Researcher: The target is HigB, an mRNA interferase: a bacterial toxin that cuts messenger RNA. The binder is a small two-helix protein of 84 residues.
Target sequence: MRVIAKKTLQNFWEKFPNSKQQLLSWYQVFDKNNFDNSNAVKAVFGSADFIGNNKVIFNICGNHYRLIVKINYTTQIVYILFVGTHSEYDNLKNIKTL
Starting binder sequence: HNHIFSKAELIAILFILDFIIEFLMKKLKKVESSGKGKSKKGKKIIKILKILIKILFAIHEIASDELDDVKDEEKKKKKKNHHQ

Co-folded model of the target and the binder:
Amino acid sequence: MRVIAKKTLQNFWEKFPNSKQQLLSWYQVFDKNNFDNSNAVKAVFGSADFIGNNKVIFNICGNHYRLIVKINYTTQIVYILFVGTHSEYDNLKNIKTL
Amino acid sequence: HNHIFSKAELIAILFILDFIIEFLMKKLKKVESSGKGKSKKGKKIIKILKILIKILFAIHEIASDELDDVKDEEKKKKKKNHHQ
């Protein structure tokens, strides 16, 4: 899948270096694979939270960081909507409108 | 360092292109799976759709690379302002 925008992840792990290994691992899995549906994603990322409208929440470094994406399974494109600390995630007002 | 499009405009362009590409890919799938896809005319339509989809993906990739550049330049601006 094509991940948009890789720079968003790079900027984040420059600020939070302990997130780099797991964010890069996440990026490489999505970059190297195509996923036909949410079940295929769930099979690889068992703890992912599917919040509707093709949006998915990933836990990075346990509960320290949240990654929210939107996936187009037809075009095989993944959009990074949010990456932040658990605290920053808790302060989001409208996850469904990201 | 003059960008034609803002960050917000590039994000909108990417989502619009993605919707158009998805629509065309679904149309292509319908034509390929139908009896019409086996005719000479249907095979030509399939080829045209594939070419158009490739062009739109290339434009989407260019817009995505531009978005990365805009984000990188925003980060450099913030660093420069902190040192001034």
What does the site look like?

Modeller: It combines target strand residues Arg2, Ile4, Asn72, Ile77, Tyr79 and Leu81, loop residues Ala5, Thr74 and Thr75, and a helical stretch with Lys6, Lys7, Thr8, Asn11 and Glu14. That gives greasy, polar and charged patches side by side. Every structure here, and every shift in binding, is a prediction and not a measurement.

Researcher: And how does the starting binder meet it?

Modeller: With two helices. On helix 1, Phe15 lies against target Tyr79, Asp18 hydrogen-bonds with Asn72, Thr75 and Tyr79, Ile21 touches Thr75, Glu22 hydrogen-bonds with Asn72, and Met25 covers Thr74 and Thr75. On helix 2, Phe57 rests on Thr75, His60 hydrogen-bonds with Arg2 and Tyr79, Asp68 hydrogen-bonds with the backbone of Lys7, Lys71 reaches Ala5, Lys7 and Thr8, Asp72 forms a salt bridge with Lys7, and Lys75 forms one with Glu14. This is the first working design.

Researcher: Take the mutant F15H/E61V. One mutation is on each helix; what happens?

Modeller: Predicted binding is greatly reduced, and the model no longer places the binder reliably. Phe15 had covered target Tyr79, while Glu61 lightly touched Arg2. Valine cannot offer Arg2 a negative charge, which may contribute, but the two mutations are not separated.

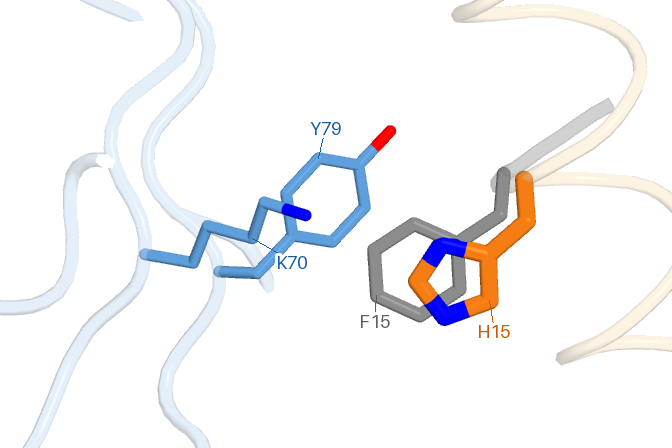
Close-up of F15H near target Lys70 and Tyr79, with the old side chain gray, the new one orange and the target's residues blue. Dashes in these pictures mark polar contacts in a single prediction; the text counts only contacts that most of the models share.

Researcher: Back on the working design, what does E22F/K71R do?

Modeller: The modelled interaction becomes far weaker, again without a dependable pose. Glu22 had hydrogen-bonded with target Asn72 and rested on Thr74; Lys71 had met Ala5, Lys7 and Thr8. Phenylalanine has no polar group to replace Glu22's hydrogen bond, a likely cost. Arginine keeps the positive charge at 71, yet its own effect stays unknown.

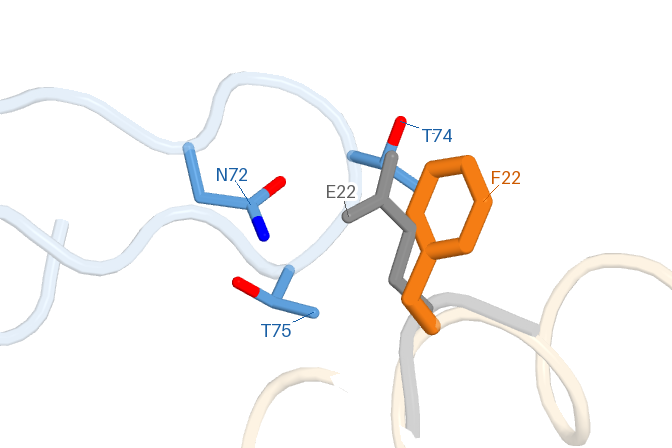
Close-up of E22F near target Asn72, Thr74 and Thr75.

Researcher: Now F15L/D18Y, two mutations on helix 1 facing the Tyr79 side of the site.

Modeller: Predicted binding is sharply reduced, and no placement can be trusted. The working design has Phe15 against target Tyr79 and Asp18 hydrogen-bonded with Asn72, Thr75 and Tyr79. Tyrosine is much bulkier than aspartate and uncharged, so it probably cannot fill the same role in that polar spot.

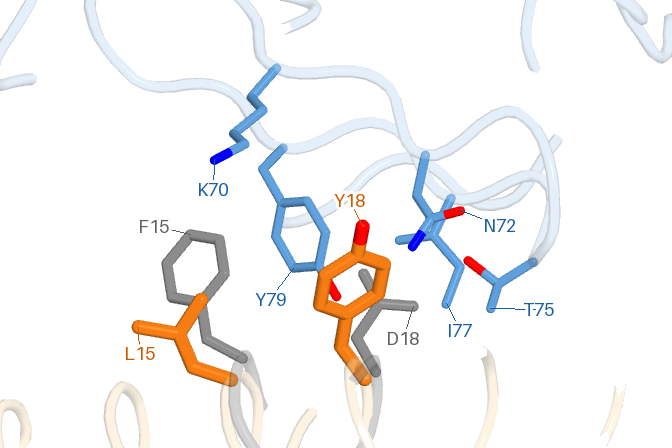
Close-up of D18Y/F15L, laid onto the earlier design's pose, near target Lys70, Asn72, Thr75, Ile77 and Tyr79.

Researcher: On helix 2, how does F57S/E61W fare?

Modeller: Much worse: the modelled interaction weakens heavily and the pose becomes unreliable. Phe57 had covered target Thr75, and Glu61 had brushed Arg2. Serine is far smaller than phenylalanine, so lost contact area is a plausible reason, though tryptophan at 61 could matter as well.

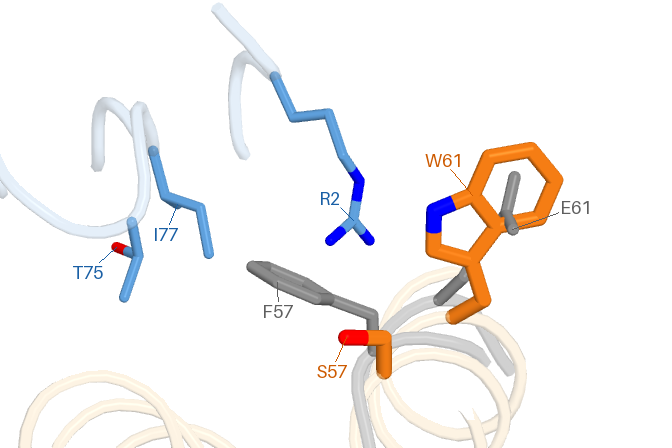
Close-up of F57S/E61W, laid onto the earlier design's pose, near target Arg2, Thr75 and Ile77.

Researcher: D18E/E22L keeps an acid at 18 but removes the one at 22. What is the result?

Modeller: A large reduction in predicted binding, with no settled pose. Asp18 and Glu22 both hydrogen-bond with target Asn72 in the working design. Leucine cannot make such a bond, which may explain part of the drop; whether the longer acid at 18 also hurts can't be told here.

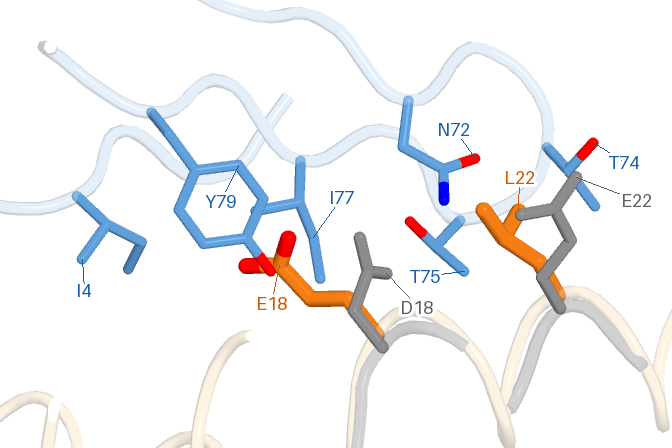
Close-up of D18E/E22L, laid onto the earlier design's pose, near target Ile4, Asn72, Thr74, Thr75, Ile77 and Tyr79.

Researcher: What about M25A/D72N, which trims one side chain and neutralises another?

Modeller: Predicted binding falls a long way, and the binder's position becomes uncertain. Met25 had covered target Thr74 and Thr75, and Asp72 had paired with Lys7. Asparagine has no charge, so that salt bridge cannot form; alanine's small size may add to the loss.

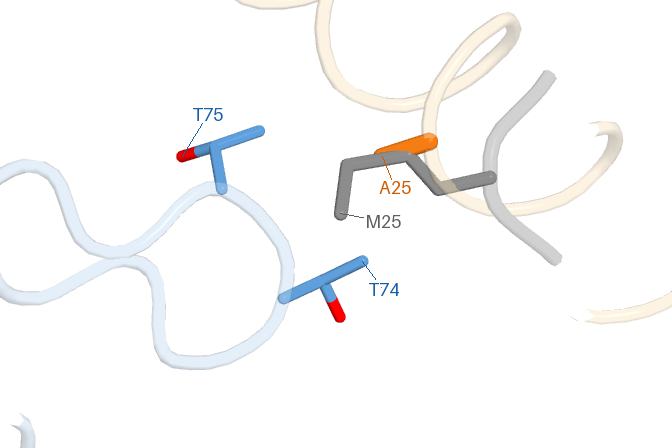
Close-up of M25A near target Thr74 and Thr75.

Researcher: L14I/L67M swaps greasy residues for greasy residues, one on each helix. Does the model mind?

Modeller: Yes, the modelled interaction is far weaker and the pose is lost. Yet Leu14 only grazed target Ile4 and Tyr79, and Leu67 only grazed Ile4 and Ala5. Such slight contacts do not explain so large a drop.

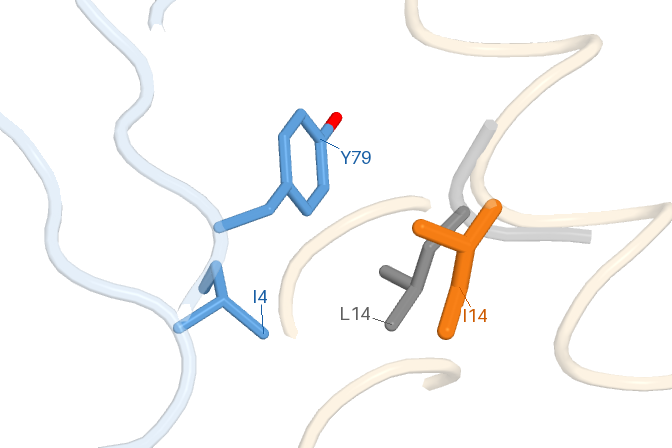
Close-up of L14I near target Ile4 and Tyr79.

Researcher: Next is L14Y/D68L, again touching both helices.

Modeller: Predicted binding is strongly reduced, with no credible placement. Leu14 had made light contact with target Ile4 and Tyr79. Asp68 had lain along Lys7 and hydrogen-bonded with its backbone. Leucine offers neither that bond nor a negative charge beside a lysine, a probable handicap, but tyrosine's extra bulk at 14 is a second suspect.

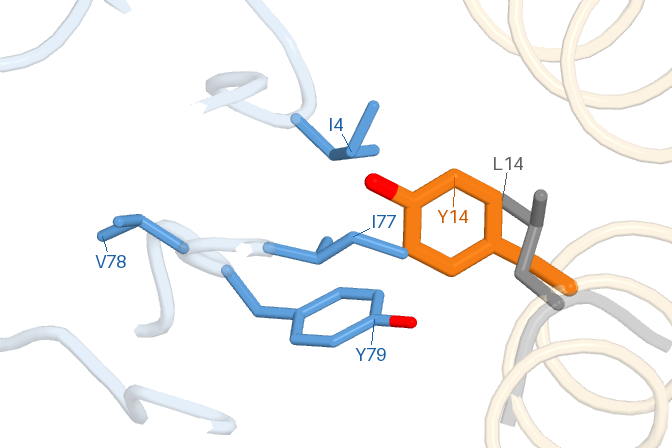
Close-up of L14Y, laid onto the earlier design's pose, near target Ile4, Ile77, Val78 and Tyr79.

Researcher: E22R/K75Y changes charge at both ends of the contact. How does it do?

Modeller: The modelled interaction gets weaker, though this time the pose holds. Arg22 still rests on target Thr74 but loses the hydrogen bond with Asn72. Tyr75 gives up the salt bridge with Glu14, keeps a hydrogen bond to it, and spreads over Asn11, Glu14 and Lys15. The added contact does not appear to make up for the lost polar pairings.

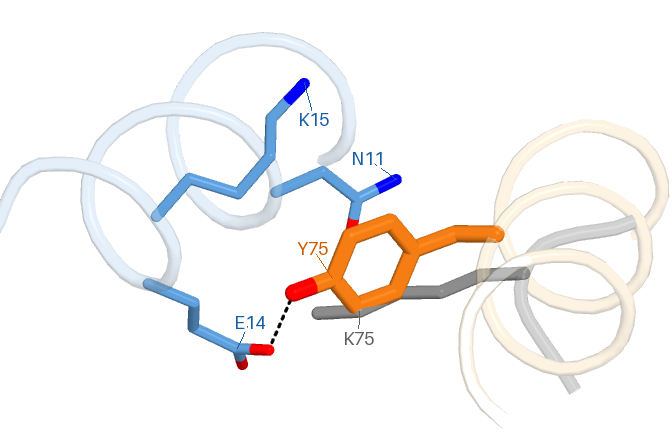
Close-up of K75Y near target Asn11, Glu14 and Lys15.

Researcher: And K47R/D68Q? Residue 47 is on helix 2 but has no steady contact with the target.

Modeller: Predicted binding is reduced. Arg47 still makes no steady contact, so the visible change is at 68: Gln68 stays against target Lys7 but no longer hydrogen-bonds with its backbone. Nearby, His60 loses its contact with Ile4 and Lys71 its contact with Ala5. Losing aspartate's negative charge beside Lys7 may be part of the cause.

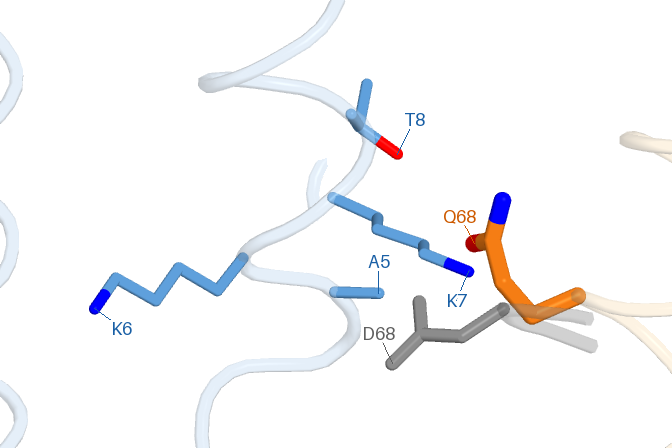
Close-up of D68Q near target Ala5, Lys6, Lys7 and Thr8.

Researcher: D18Q/E22P replaces both helix 1 acids. What then?

Modeller: Predicted binding drops steeply and the pose can't be relied on. The working design's Asp18 and Glu22 share target Asn72, with Asp18 also bonded to Thr75 and Tyr79. Proline tends to disrupt the middle of a helix, so it may disturb helix 1 itself, leaving glutamine's effect hidden.

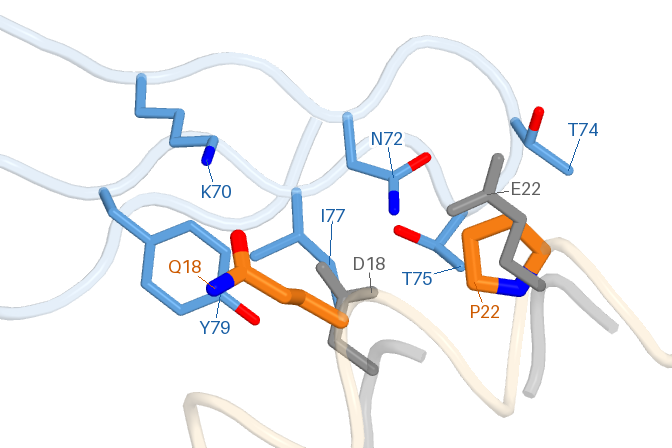
Close-up of D18Q/E22P, laid onto the earlier design's pose, near target Lys70, Asn72, Thr74, Thr75, Ile77 and Tyr79.

Researcher: D18I/D72E makes 18 greasy and lengthens the acid at 72.

Modeller: The modelled interaction is far weaker, with no firm pose. Isoleucine cannot replace Asp18's hydrogen bonds with target Asn72, Thr75 and Tyr79, the likelier problem. Glu72 keeps the charge that Asp72 used to pair with Lys7, but its separate effect is unknown.

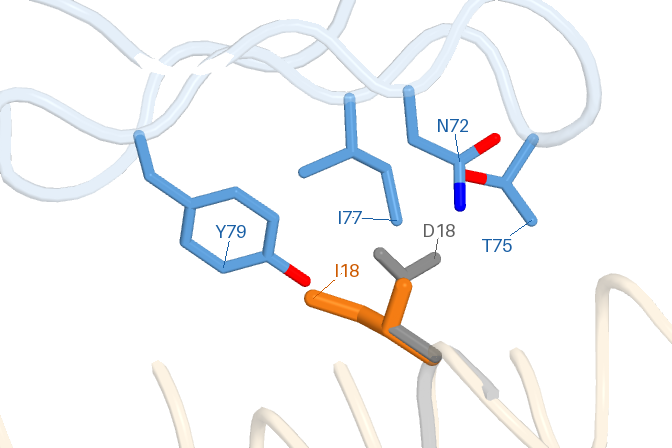
Close-up of D18I, laid onto the earlier design's pose, near target Asn72, Thr75, Ile77 and Tyr79.

Researcher: L67M returns with a different partner: L67M/D68A.

Modeller: Predicted binding is again greatly reduced, and the placement is unreliable. Leu67 had only skimmed target Ile4 and Ala5, while Asp68 had held the backbone of Lys7. Alanine has no polar group to keep that hydrogen bond, a reasonable explanation, though L67M is not cleared.

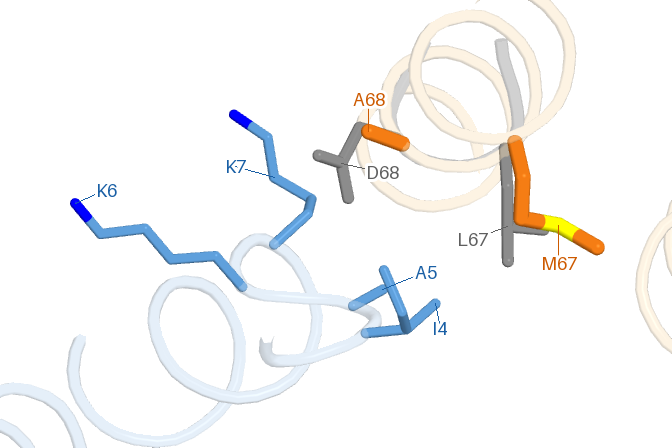
Close-up of D68A/L67M, laid onto the earlier design's pose, near target Ile4, Ala5, Lys6 and Lys7.

Researcher: L67V/K71I also works on this stretch of helix 2. What does it do?

Modeller: Predicted binding is improved, so Val67 and Ile71 are carried forward. Val67 just touches target Ala5. Ile71 keeps contact with Lys7 but gives up Lys71's contacts with Ala5 and Thr8. Ser64 now hydrogen-bonds with Arg2 and meets Ile4, while His60 leaves Ile4 and Asp68 loses its bond to the Lys7 backbone. One possible benefit is removing a positive charge from beside Lys7; the mutations are not separated.

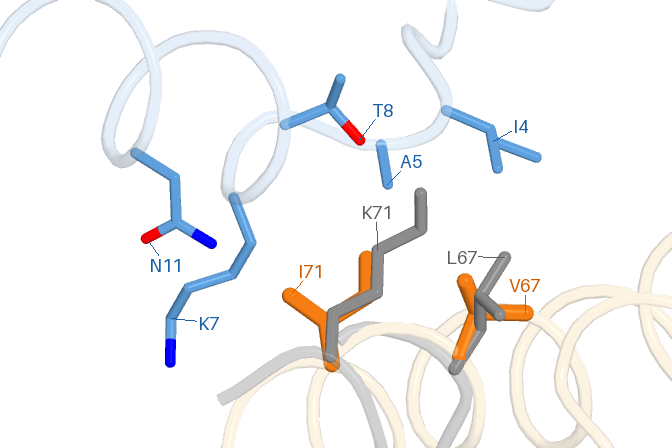
Close-up of K71I/L67V near target Ile4, Ala5, Lys7, Thr8 and Asn11.

Researcher: On that new working design, what does E22Y/K75N give?

Modeller: A large loss of predicted binding. Tyr22 still covers target Thr74, but the hydrogen bond with Asn72 is gone. Asn75 hydrogen-bonds with Asn11 in place of Lys75's salt bridge with Glu14, and Ser64 loses its bond to Arg2. Neutral asparagine cannot restore the charge pairing, which probably matters.

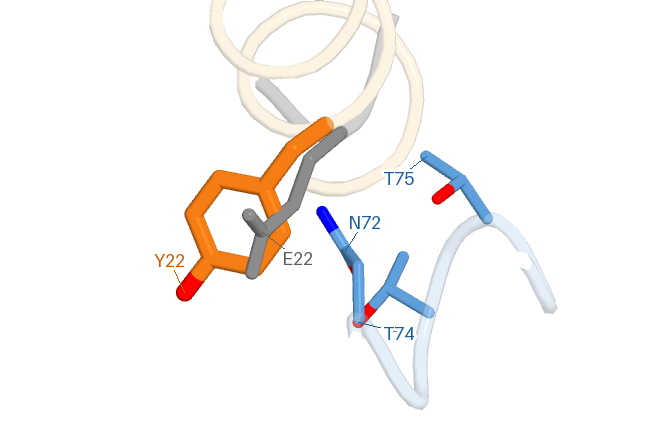
Close-up of E22Y near target Asn72, Thr74 and Thr75.

Researcher: And M25R/K75I, with Val67 and Ile71 still in place?

Modeller: The modelled interaction gets much weaker. Arg25 hydrogen-bonds with the backbone of target Thr74 and lies against that residue, but Met25's contact with Thr75 disappears. Ile75 touches Asn11 and, being uncharged, cannot pair with Glu14. That lost pairing is a likely contributor, not a proven one.

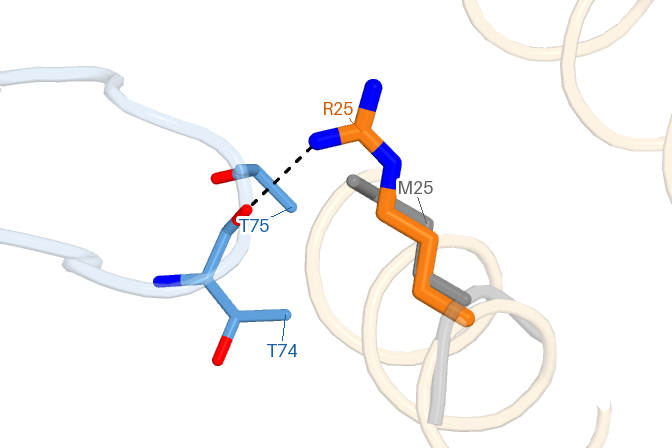
Close-up of M25R near target Thr74 and Thr75.

Researcher: D18E/E61R puts a longer acid at 18 and reverses the charge at 61.

Modeller: Predicted binding is reduced. Glu18 keeps its hydrogen bonds with target Thr75 and Tyr79 and adds contact with Ile77, but loses the bond with Asn72. At 61, glutamate had rested on Arg2; Arg61 now sits close to that like charge, and repulsion there is a plausible cost.

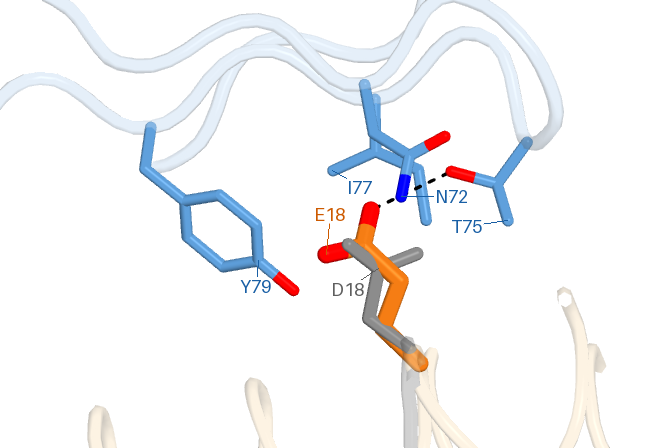
Close-up of D18E near target Asn72, Thr75, Ile77 and Tyr79.

Researcher: Now F15Y/I21M on helix 1, in the same working design.

Modeller: Predicted binding is improved, and both mutations are kept. Tyr15 still lies against target Tyr79, as Phe15 did, perhaps because it retains the large aromatic ring. Met21 only lightly meets Thr75 and Ile77, where Ile21 had rested on Thr75. Elsewhere, the backbone of Phe57 gains a hydrogen bond with Arg2, His60 regains Ile4, and Asp68 regains the Lys7 backbone; Ser64 loses its contacts with Arg2 and Ile4. Neither mutation can claim the gain alone.

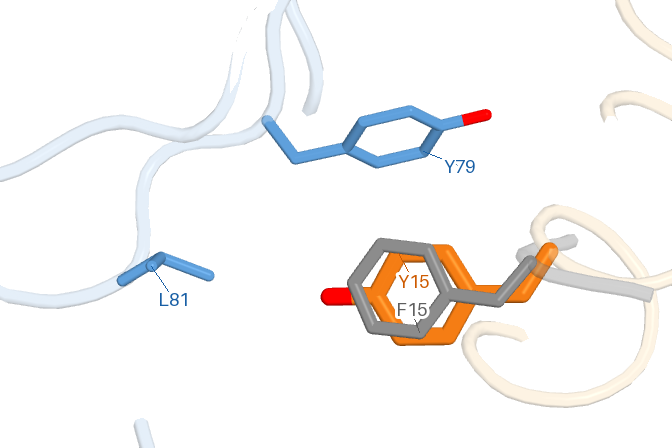
Close-up of F15Y near target Tyr79 and Leu81.

Researcher: Which design comes out best overall?

Modeller: This last one, carrying F15Y, I21M, L67V and K71I. Its predicted binding is far better than the starting design's, with a confidently modelled interface.
Final binder sequence: HNHIFSKAELIAILYILDFIMEFLMKKLKKVESSGKGKSKKGKKIIKILKILIKILFAIHEIASDEVDDVIDEEKKKKKKNHHQ

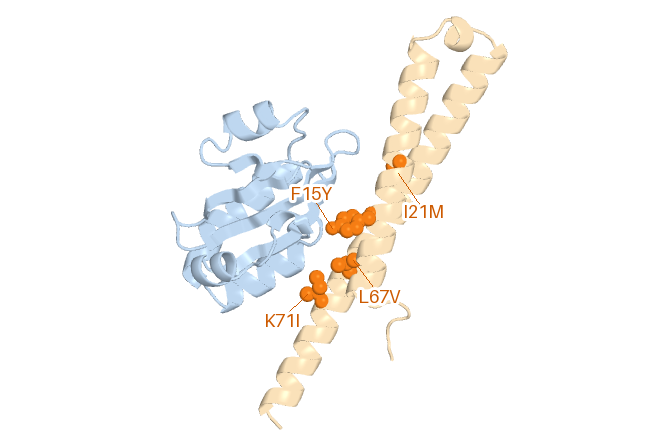
The whole final complex, with the target pale blue, the binder pale orange, and the side chains that differ from the start shown as orange spheres.

Researcher: So what does this target want from a binder?

Modeller: On helix 1, the predictions favor acids at 18 and 22 to hydrogen-bond with target Asn72. Every replacement tried at either position lowers predicted binding, even glutamate at 18, though always alongside another mutation. Position 15 favors the large ring of phenylalanine or tyrosine against Tyr79; histidine and leucine both appear in losing pairs. Met25 suits the Thr74 and Thr75 surface better than alanine or arginine seem to.

Researcher: And helix 2?

Modeller: Keep Phe57 over Thr75 and His60 near Arg2, Ile4, Ile77 and Tyr79; His60 is never varied, so its case rests on contacts alone. Near the target's positive residues, favor acids: Glu61 by Arg2, and Asp68 and Asp72 by Lys7. Asp68's hydrogen bond is not indispensable, since one improved mutant lacks it. Lys75 suits Glu14, and its tyrosine, asparagine and isoleucine replacements all sit in weaker mutants. Isoleucine is accepted at 71 and valine at 67.

Researcher: What should a designer avoid?

Modeller: Stripping charge or hydrogen bonds from 18, 22, 68, 72 or 75, placing positive charge beside Arg2, and shrinking Phe57 or Met25. Treat even mild swaps at 14 and 67 with care, because the contacts don't explain those losses. Since the mutations come in pairs, these are leanings to test one at a time, not settled rules.